# Reading a nanobody interface on a RelE/ParE-family toxin, one variant at a time

The target is a bacterial toxin of the RelE/ParE family, from a type II toxin-antitoxin system, in which a partner antitoxin normally keeps the toxin in check. The binder is a nanobody of 118 residues. Both chains are numbered sequentially, so the nanobody numbers follow no antibody scheme.

Target sequence: MTIRFIDEALEEFLDAISYYEEAGSGLGERFQNEVDRCVSSIAARPEIYRIRSGTHRRINLRMFPYYIPYVIKNEILWVLAVAHSSRRPSYWISRRKPVD

Starting design: QVQLQESGGGLVQAGGSLRLSCAASAANLRIFLMGWYRQAPGKERAAAAAASRNGTTYAADSVKGRFTISRDNAKNTVYLQMNSLKPEDTAVYYCAAIAYSRERSRYWGQGTQVTVSS

This is the structural model for those sequences.
Amino acid sequence: MTIRFIDEALEEFLDAISYYEEAGSGLGERFQNEVDRCVSSIAARPEIYRIRSGTHRRINLRMFPYYIPYVIKNEILWVLAVAHSSRRPSYWISRRKPVD
Amino acid sequence: QVQLQESGGGLVQAGGSLRLSCAASAANLRIFLMGWYRQAPGKERAAAAAASRNGTTYAADSVKGRFTISRDNAKNTVYLQMNSLKPEDTAVYYCAAIAYSRERSRYWGQGTQVTVSS
Repeated sequence: MTIRFIDEALEEFLDAISYYEEAGSGLGERFQNEVDRCVSSIAARPEIYRIRSGTHRRINLRMFPYYIPYVIKNEILWVLAVAHSSRRPSYWISRRKPVD
Repeated sequence: QVQLQESGGGLVQAGGSLRLSCAASAANLRIFLMGWYRQAPGKERAAAAAASRNGTTYAADSVKGRFTISRDNAKNTVYLQMNSLKPEDTAVYYCAAIAYSRERSRYWGQGTQVTVSS
């Protein structure tokens, strides 16, 4: 399954990697690996993670206060955000529209 | 502290292709997450593609499979293959290295101009 980040999500991802690495050596790499593992797990098992039309799902990172809202559409896993847990869904919900 | 130099930019007609190169010196590319960013006129610099140390690649939806990032660790170089270019791809393209180090997490090249004519 193809994985794609909307523009804002990719920026958030790379910014968070930089932020955590400055906070502690190796933390940025661990953050990147955890996001990668989460996204790859969803892409490898779409039947478990697929959502119904008009809805979206999210997955929480285990070791970081972040979550990843996503949509699966047309065999594409769309990452809508790499969002800090304090961020309410309203800030990324509209990002679903430009997916198609 | 890694030093990055982009090359391969230029003027190209819509529908055409370009391959950008980013040569690294003073450090081995394999220790970084590598990325390509672009800054279009009047806009903020935005990420277009990235490649992790383990070879996983990420791409912004705005480049929807048209751009491919790759790295050649033996040549200490990262590439951006840009296909099906559109006028909206006109920007200065920057190579970036994200270090897994507390001293400085991000290093930038000087940028290379890509102009896509209609």

Everything here is computed rather than measured: the structures are models, and each verdict on binding reflects how a structure prediction model scored the interface. Whether any of these designs really binds is unknown.

## How the starting design sits

In the model, the nanobody lies across helices of the target, with strand and loop residues at the edges. Its L33, Y37, A50 and I98 gather around the target's L14, while A47 reaches L10 and E11. Y58 lies over the target's F5, L10 and F13 and hydrogen-bonds to D36. Framework residues D61 and S62 hydrogen-bond near the target's F5 and D7.

Much of the rest is polar or charged. The binder's R53 pairs with the target's E29, and R106 with D15. Y100 covers E21, G28 and E29, S105 meets S18 and E22, and R102 rests on the loop at G24 and S25.

Each variant below is built from the incumbent, the best design so far, and replaces it only if predicted to bind better.

## T56A + Y58F

Could T56A + Y58F boost the avidity of the binder for the target?

No, it is predicted to reduce binding, and by a wide margin. In the incumbent, T56 only grazes the target's D36, while Y58 covers F5, L10 and F13 and hydrogen-bonds to D36. Phenylalanine keeps the ring but has no hydroxyl, so losing that hydrogen bond may be part of the cost. The variant's modelled pose is too uncertain to read new contacts, and the two mutations cannot be separated.

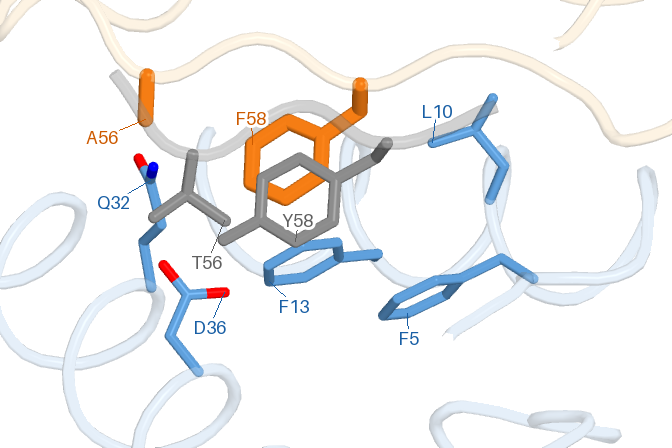
Close-up of Y58F and T56A near the target's F5, L10, F13, Q32 and D36, with the old side chains in gray, the new ones in orange and the target's residues in blue. The close-ups each come from a single predicted structure, whose polar contacts are dashed; the text goes by what most predictions agree on, which may be fewer bonds.

## R53T + A59G

Is the R53T + A59G variant a stronger binder?

No, it is predicted to be a weaker one. The binder's R53 forms a salt bridge with the target's E29; threonine carries no charge and cannot replace it, which plausibly hurts. A59 makes only light contact with the target's F5 and L10, and glycine offers even less there. The model gives no dependable placement for the variant, so how the loss divides between the two is open.

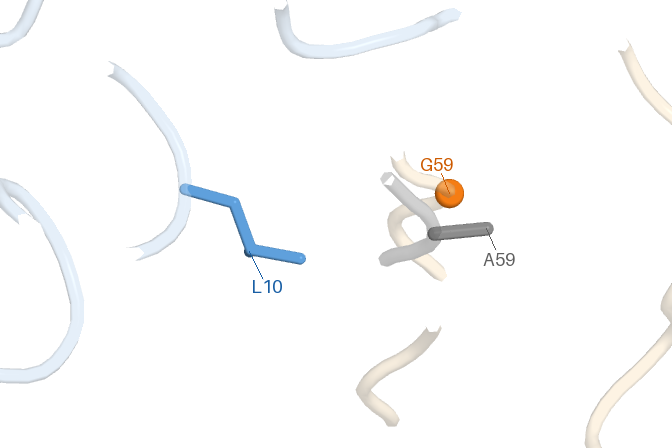
Close-up of A59G near the target's L10.

## L33G + T56D

Is the interaction with the target likely to be reinforced by L33G + T56D?

No, the prediction is that it is undermined, and severely. L33 rests against the target's L14, a greasy contact that glycine, with no side chain, cannot make. T56 sits loosely by D36, where aspartate would bring a second negative charge. Losing the leucine's greasy surface is one likely reason, but the variant's pose cannot be trusted and neither mutation was tested alone.

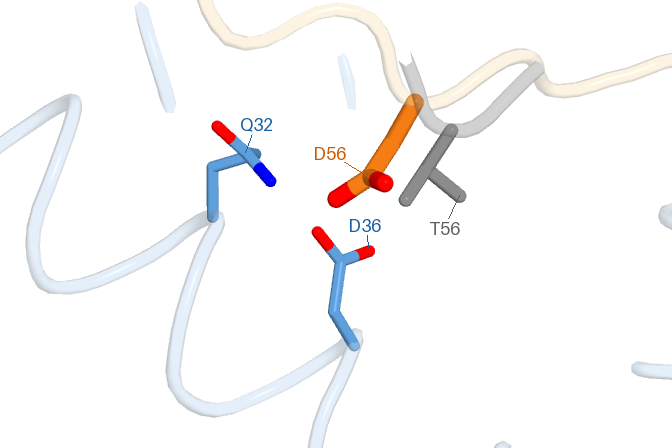
Close-up of T56D near the target's Q32 and D36.

## Y58N + R102M

Would Y58N + R102M leave the binder binding the target any differently from the incumbent?

Yes, far more weakly, by prediction. Y58 combines broad contact with the target's F5, L10 and F13 and a hydrogen bond to D36. R102 lies along the loop at G24 and S25. Asparagine is much smaller than tyrosine and has no ring to cover the greasy patch, a plausible part of the loss. Methionine also removes a positive charge at 102. With no reliable pose, the shares stay unknown.

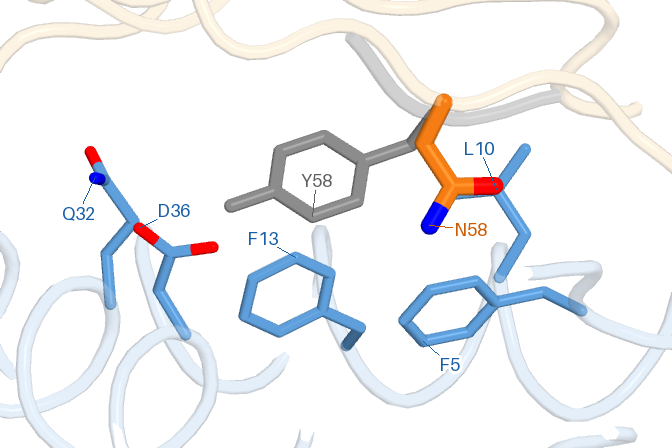
Close-up of Y58N near the target's F5, L10, F13, Q32 and D36, with the variant laid onto the earlier design's pose.

## S52E + S105R

Could S52E + S105R boost the avidity of the binder for the target?

No, binding is expected to drop by a large amount. S52 only brushes the target's Q32, whereas S105 packs against S18 and E22 and hydrogen-bonds to E22. An arginine near acidic E22 may sound attractive on charge alone, but it is far larger than serine and may crowd a tight spot. That is an inference: the variant has no trustworthy pose, and S52E changes size and charge at the same time.

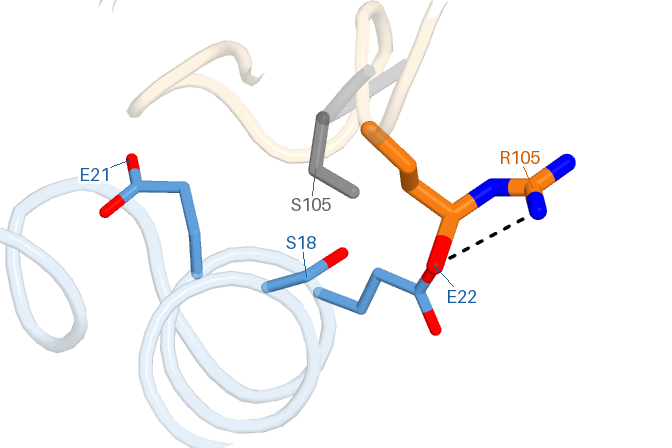
Close-up of S105R near the target's S18, E21 and E22.

## S105Y + R106K

Is the S105Y + R106K variant a stronger binder?

No, it is predicted to be a weaker binder. S105 sits against the target's S18 and E22. Its neighbor R106 forms a salt bridge with D15 and hydrogen bonds with S18 and the backbone of L14. Lysine keeps the positive charge, while tyrosine puts a bulky ring where a small serine was, so crowding at 105 is a reasonable suspicion. The model does not settle on a pose that could confirm it.

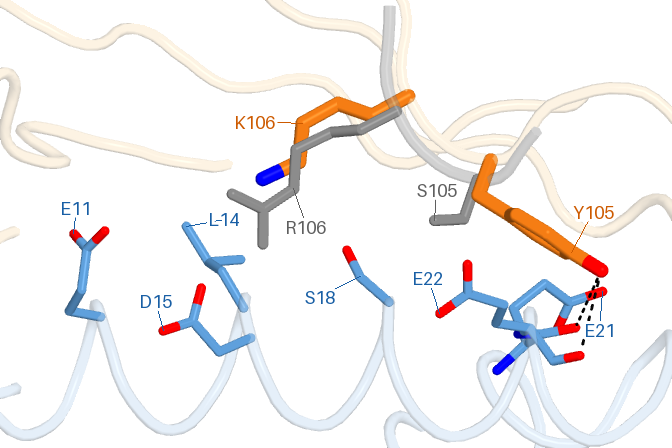
Close-up of S105Y and R106K near the target's E11, L14, D15, S18, E21 and E22.

## Y100D + R102P

Is the interaction with the target likely to be reinforced by Y100D + R102P?

No, it is predicted to be undermined, and badly. Y100 packs over the target's E21, G28 and E29 and hydrogen-bonds to Q32. Aspartate has no ring to provide that cover, which may explain some of the loss. R102, resting on G24 and S25, gives way to a short, uncharged proline. The variant's contacts cannot be read with confidence, so the blame stays shared.

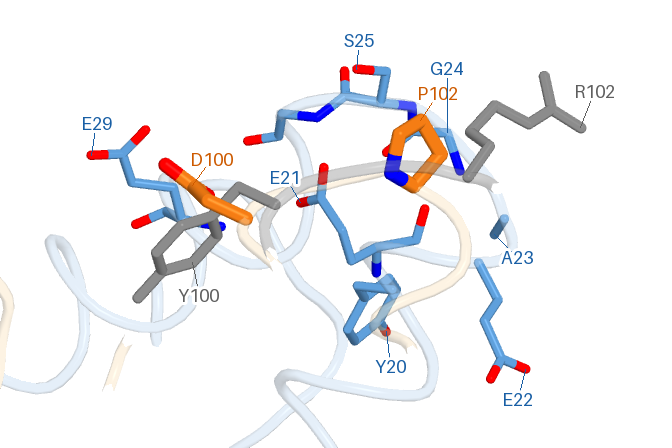
Close-up of Y100D and R102P near the target's Y20, E21, E22, A23, G24, S25, G26 and E29, with the variant laid onto the earlier design's pose.

## T56R + R102Q

Would T56R + R102Q leave the binder binding the target any differently from the incumbent?

Yes, more weakly, the prediction says. This time the new contacts can be read. R56 packs against the target's D36, which T56 only grazed. At 102, glutamine keeps contact with S25 but gives up G24, as might be expected of a shorter side chain. The added contact at 56 does not make up for the overall predicted loss, though the pairing hides how much each mutation contributes.

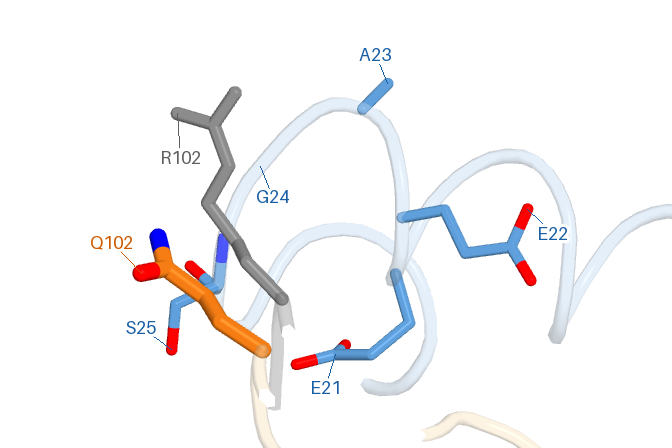
Close-up of R102Q near the target's E21, E22, A23, G24 and S25.

## N28G + T56S

Could N28G + T56S boost the avidity of the binder for the target?

Yes, it is predicted to boost binding, and by a large amount. This variant becomes the incumbent, so G28 and S56 are carried forward in the binder. Position 28 has no steady contact with the target before or after. S56, however, hydrogen-bonds to the target's D36, where T56 made only a passing touch. Elsewhere, the binder's F32 now packs on the target's I17, E21 and G28, while I98 loses L14 and Y100 loses E21 and Q32. The new hydrogen bond is a plausible contributor, but the two mutations came together.

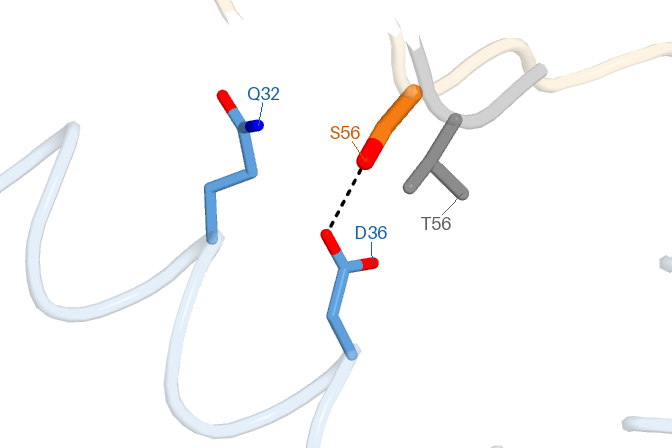
Close-up of T56S near the target's Q32 and D36.

## F32L + S105A

Is the F32L + S105A variant a stronger binder?

Yes, it is predicted to be stronger, and it takes over as the incumbent, carrying L32 and A105 forward. The contacts do not make this obvious. L32 keeps the target's E21 and E29 but drops I17 and G28. A105 loses the serine's side-chain hydrogen bonds to S18 and E22, yet its backbone still hydrogen-bonds to E22. In return, L33 reaches I17, I98 reaches S18 and Y100 reaches G26. Smaller side chains may let the neighbors settle closer, but that is only an inference.

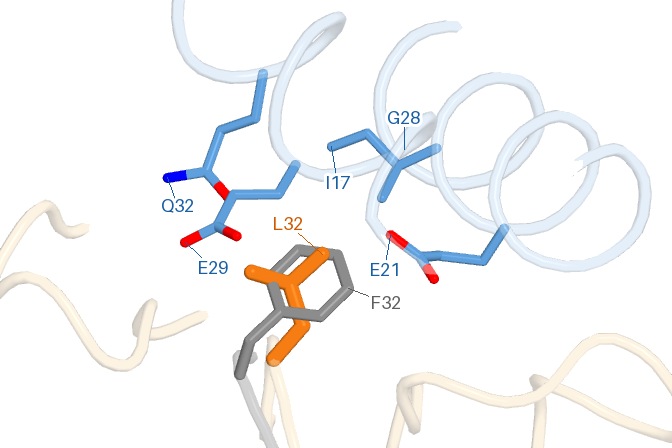
Close-up of F32L near the target's I17, E21, G28, E29 and Q32.

## Y58N + Y100R

Is the interaction with the target likely to be reinforced by Y58N + Y100R?

No, the model expects it to be undermined, and heavily. In the new incumbent, Y58 packs on the target's F5, F13 and D36 and hydrogen-bonds to Q32 and D36. N58 keeps F5 and touches L10, but both hydrogen bonds go, a likely cost. R100 gains a salt bridge with E29 in place of the tyrosine's hydrogen bond and its packing there, and the binder's R30 forms another. Even two new charge pairs do not rescue the predicted binding.

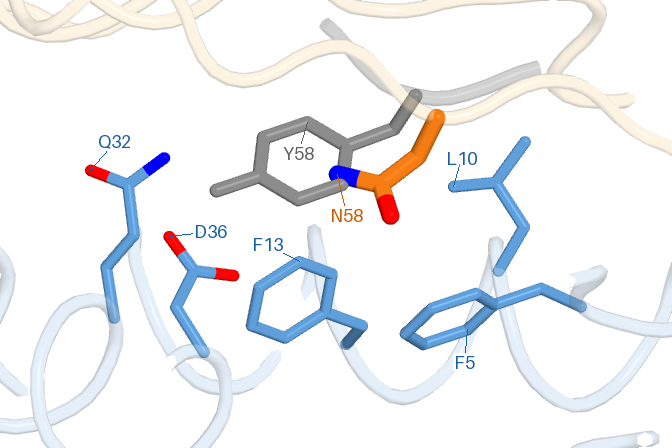
Close-up of Y58N near the target's F5, L10, F13, Q32 and D36.

## L32F + Y58F

Would L32F + Y58F leave the binder binding the target any differently from the incumbent?

Yes, more weakly, as modelled. F32 regains contact with the target's I17 and G28 while keeping E21 and E29. F58 still packs on F5 and F13, but without the hydroxyl it loses the hydrogen bonds to Q32 and D36. That loss of polar contact is a plausible reason, since the ring itself stays in place. L33 also lets go of I17. Restoring phenylalanine at 32 may matter too; the pair does not say.

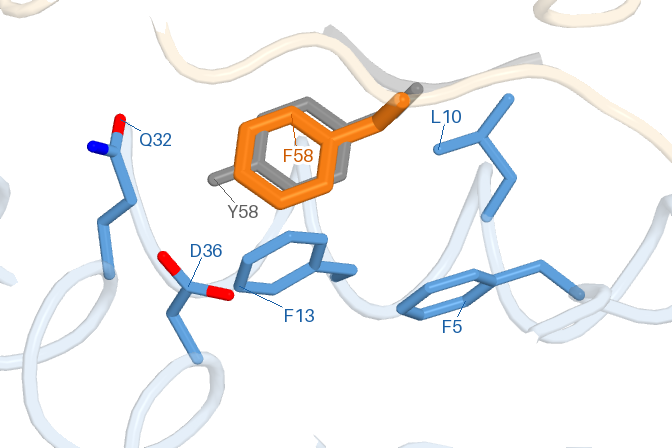
Close-up of Y58F near the target's F5, L10, F13, Q32 and D36.

## S101I + A105L

Could S101I + A105L boost the avidity of the binder for the target?

No, it is predicted to weaken binding sharply. S101 has only loose contact with the target's E21, E22 and S25, and I101 has no steady contact at all. L105 packs on E21 and E22, but the backbone hydrogen bond that A105 made to E22 is gone. Leucine's extra bulk may push this stretch out of place, in keeping with the larger side chains tried earlier at 105. Which mutation costs more is unresolved.

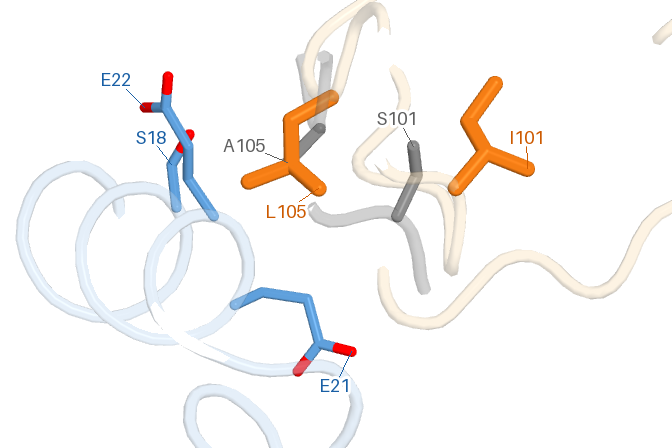
Close-up of A105L and S101I near the target's S18, E21 and E22.

## Y100L + R106E

Is the Y100L + R106E variant a stronger binder?

No, it is predicted to be a much weaker binder. L100 packs on the target's E21 but loses G26 and E29, including the hydrogen bond to E29. R106 had a salt bridge with D15 and a hydrogen bond to the backbone of L14. E106 has neither; it hydrogen-bonds to S18 and sits near E22, which carries the same negative charge. Reversing the charge on this acidic surface is a likely problem, though Y100L may add its own.

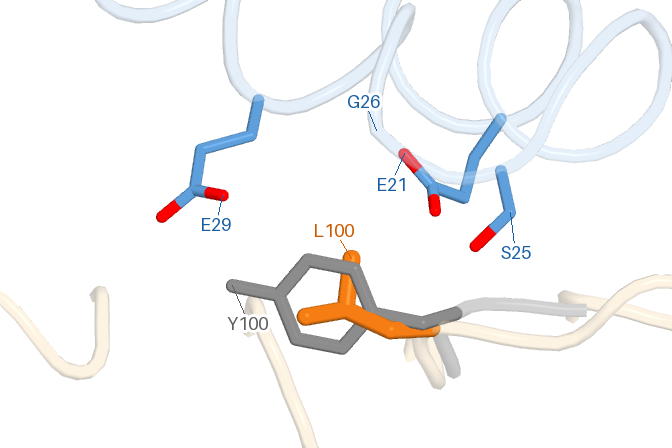
Close-up of Y100L near the target's E21, S25, G26 and E29.

## L33Y + R104Y

Is the interaction with the target likely to be reinforced by L33Y + R104Y?

No, it is predicted to be undermined, by a wide margin. L33 packs on the target's I17, and R104 lies loosely near E22. Tyrosine is larger than leucine and may not fit the space at 33; at 104 it removes a positive charge near an acidic residue. The modelled pose is again too uncertain to show where either tyrosine goes, so the size argument remains a guess.

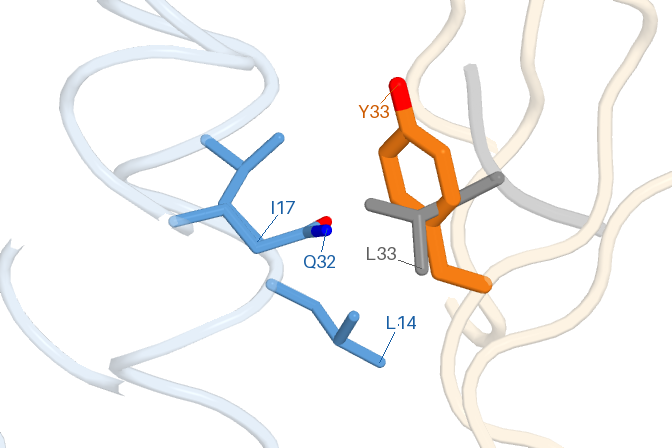
Close-up of L33Y near the target's L14, I17 and Q32.

## Y58M + R106K

Would Y58M + R106K leave the binder binding the target any differently from the incumbent?

Yes, more weakly, by prediction. M58 packs on the target's L10 and F13 but loses F5, D36 and both hydrogen bonds, which a methionine side chain is poorly suited to replace. K106 keeps the salt bridge with D15 and gains contact with S18, but no longer hydrogen-bonds to the backbone of L14. The binder's S56 also loses its hydrogen bond to D36. Either mutation could be responsible.

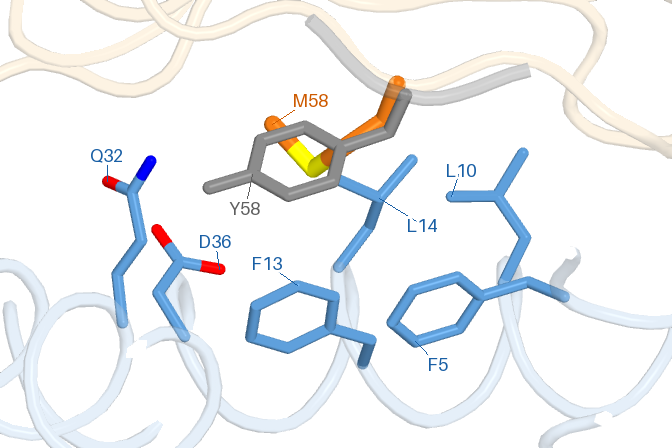
Close-up of Y58M near the target's F5, L10, F13, L14, Q32 and D36.

## S52T + N54P

Could S52T + N54P boost the avidity of the binder for the target?

No, the predicted effect is weaker binding. S52 hydrogen-bonds to the target's Q32; T52 only packs against it, even though threonine also has a hydroxyl. N54 touches Q32 and N33 lightly, and P54 makes no steady contact. Farther away, L33 loses I17 and R106 loses its hydrogen bond to the backbone of L14. Proline is rigid and may disturb the loop, but the contacts do not prove it.

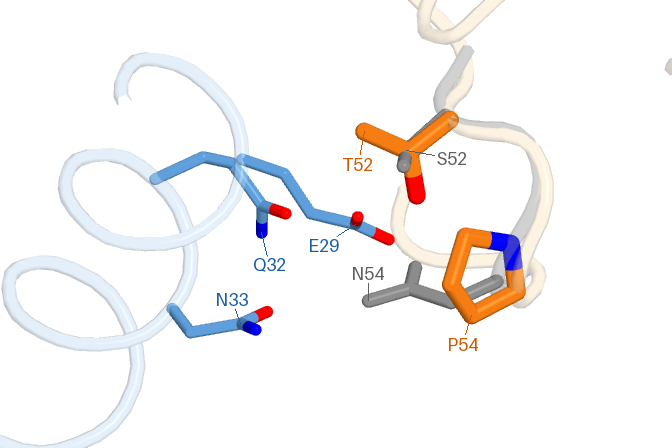
Close-up of S52T and N54P near the target's E29, Q32 and N33.

## L33N + S56E

Is the L33N + S56E variant a stronger binder?

No, it is predicted to be a weaker binder. N33 gains a hydrogen bond to the target's Q32 but gives up the greasy contact with I17. E56 packs on D36 in place of the serine's hydrogen bond, putting two negative charges close together, a likely source of strain. S52 also loses its hydrogen bond to Q32, and L32 loses E21. The pair leaves the individual costs unsettled.

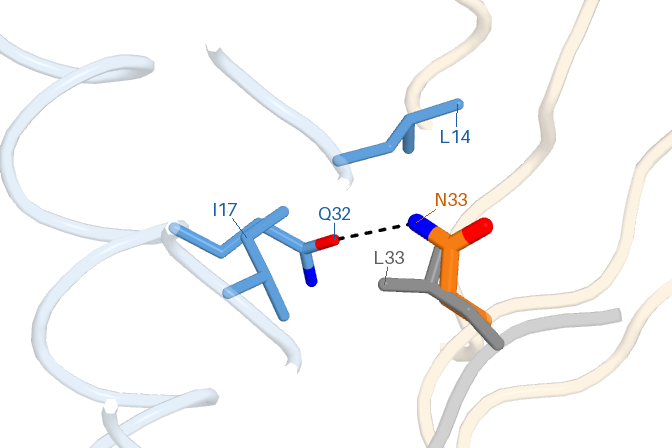
Close-up of L33N near the target's L14, I17 and Q32.

## The best design

The incumbent that remains is the starting design with N28G + F32L + T56S + S105A. It is predicted to bind far better than the start, and its modelled interface is confident.

Final design: QVQLQESGGGLVQAGGSLRLSCAASAAGLRILLMGWYRQAPGKERAAAAAASRNGSTYAADSVKGRFTISRDNAKNTVYLQMNSLKPEDTAVYYCAAIAYSRERARYWGQGTQVTVSS

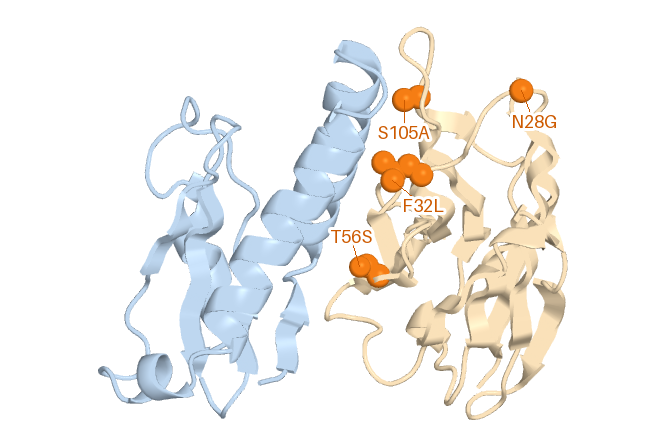
The whole final complex, with the target in pale blue, the binder in pale orange and the side chains that differ from the start as orange spheres.

## What this target wants from a binder

The predictions favor a binder that covers the target's greasy patches while answering its many acidic residues. These lessons are tentative, because every variant combined two mutations.

At 58, they favor tyrosine, which packs on the target's F5 and F13 and hydrogen-bonds to Q32 and D36. Phenylalanine, asparagine and methionine all appeared in variants predicted to be weaker. At 100, tyrosine also looks best: aspartate, arginine and leucine all came with large predicted losses.

At 33, a mid-sized greasy leucine suits I17; glycine, tyrosine and asparagine did not help. At 32, leucine came with a predicted gain, but its own share is unknown.

Arginine is favored at 106, where it meets D15 and the backbone of L14, and at 102, where it lies along the loop from A23 to S25. Lysine at 106 keeps the charge, yet both variants carrying it were predicted weaker.

Small residues are favored where space seems limited. Alanine at 105 keeps a backbone hydrogen bond to E22, while arginine, tyrosine and leucine there all came with predicted losses. Serine at 56 can hydrogen-bond to D36, and serine at 52 to Q32.

What to avoid follows from the same pattern: negative charge facing D15, E21, E22 or D36, bulk at 105, and the loss of tyrosine at 58 or 100. A new salt bridge is no guarantee of better predicted binding either, as Y100R shows when paired with Y58N.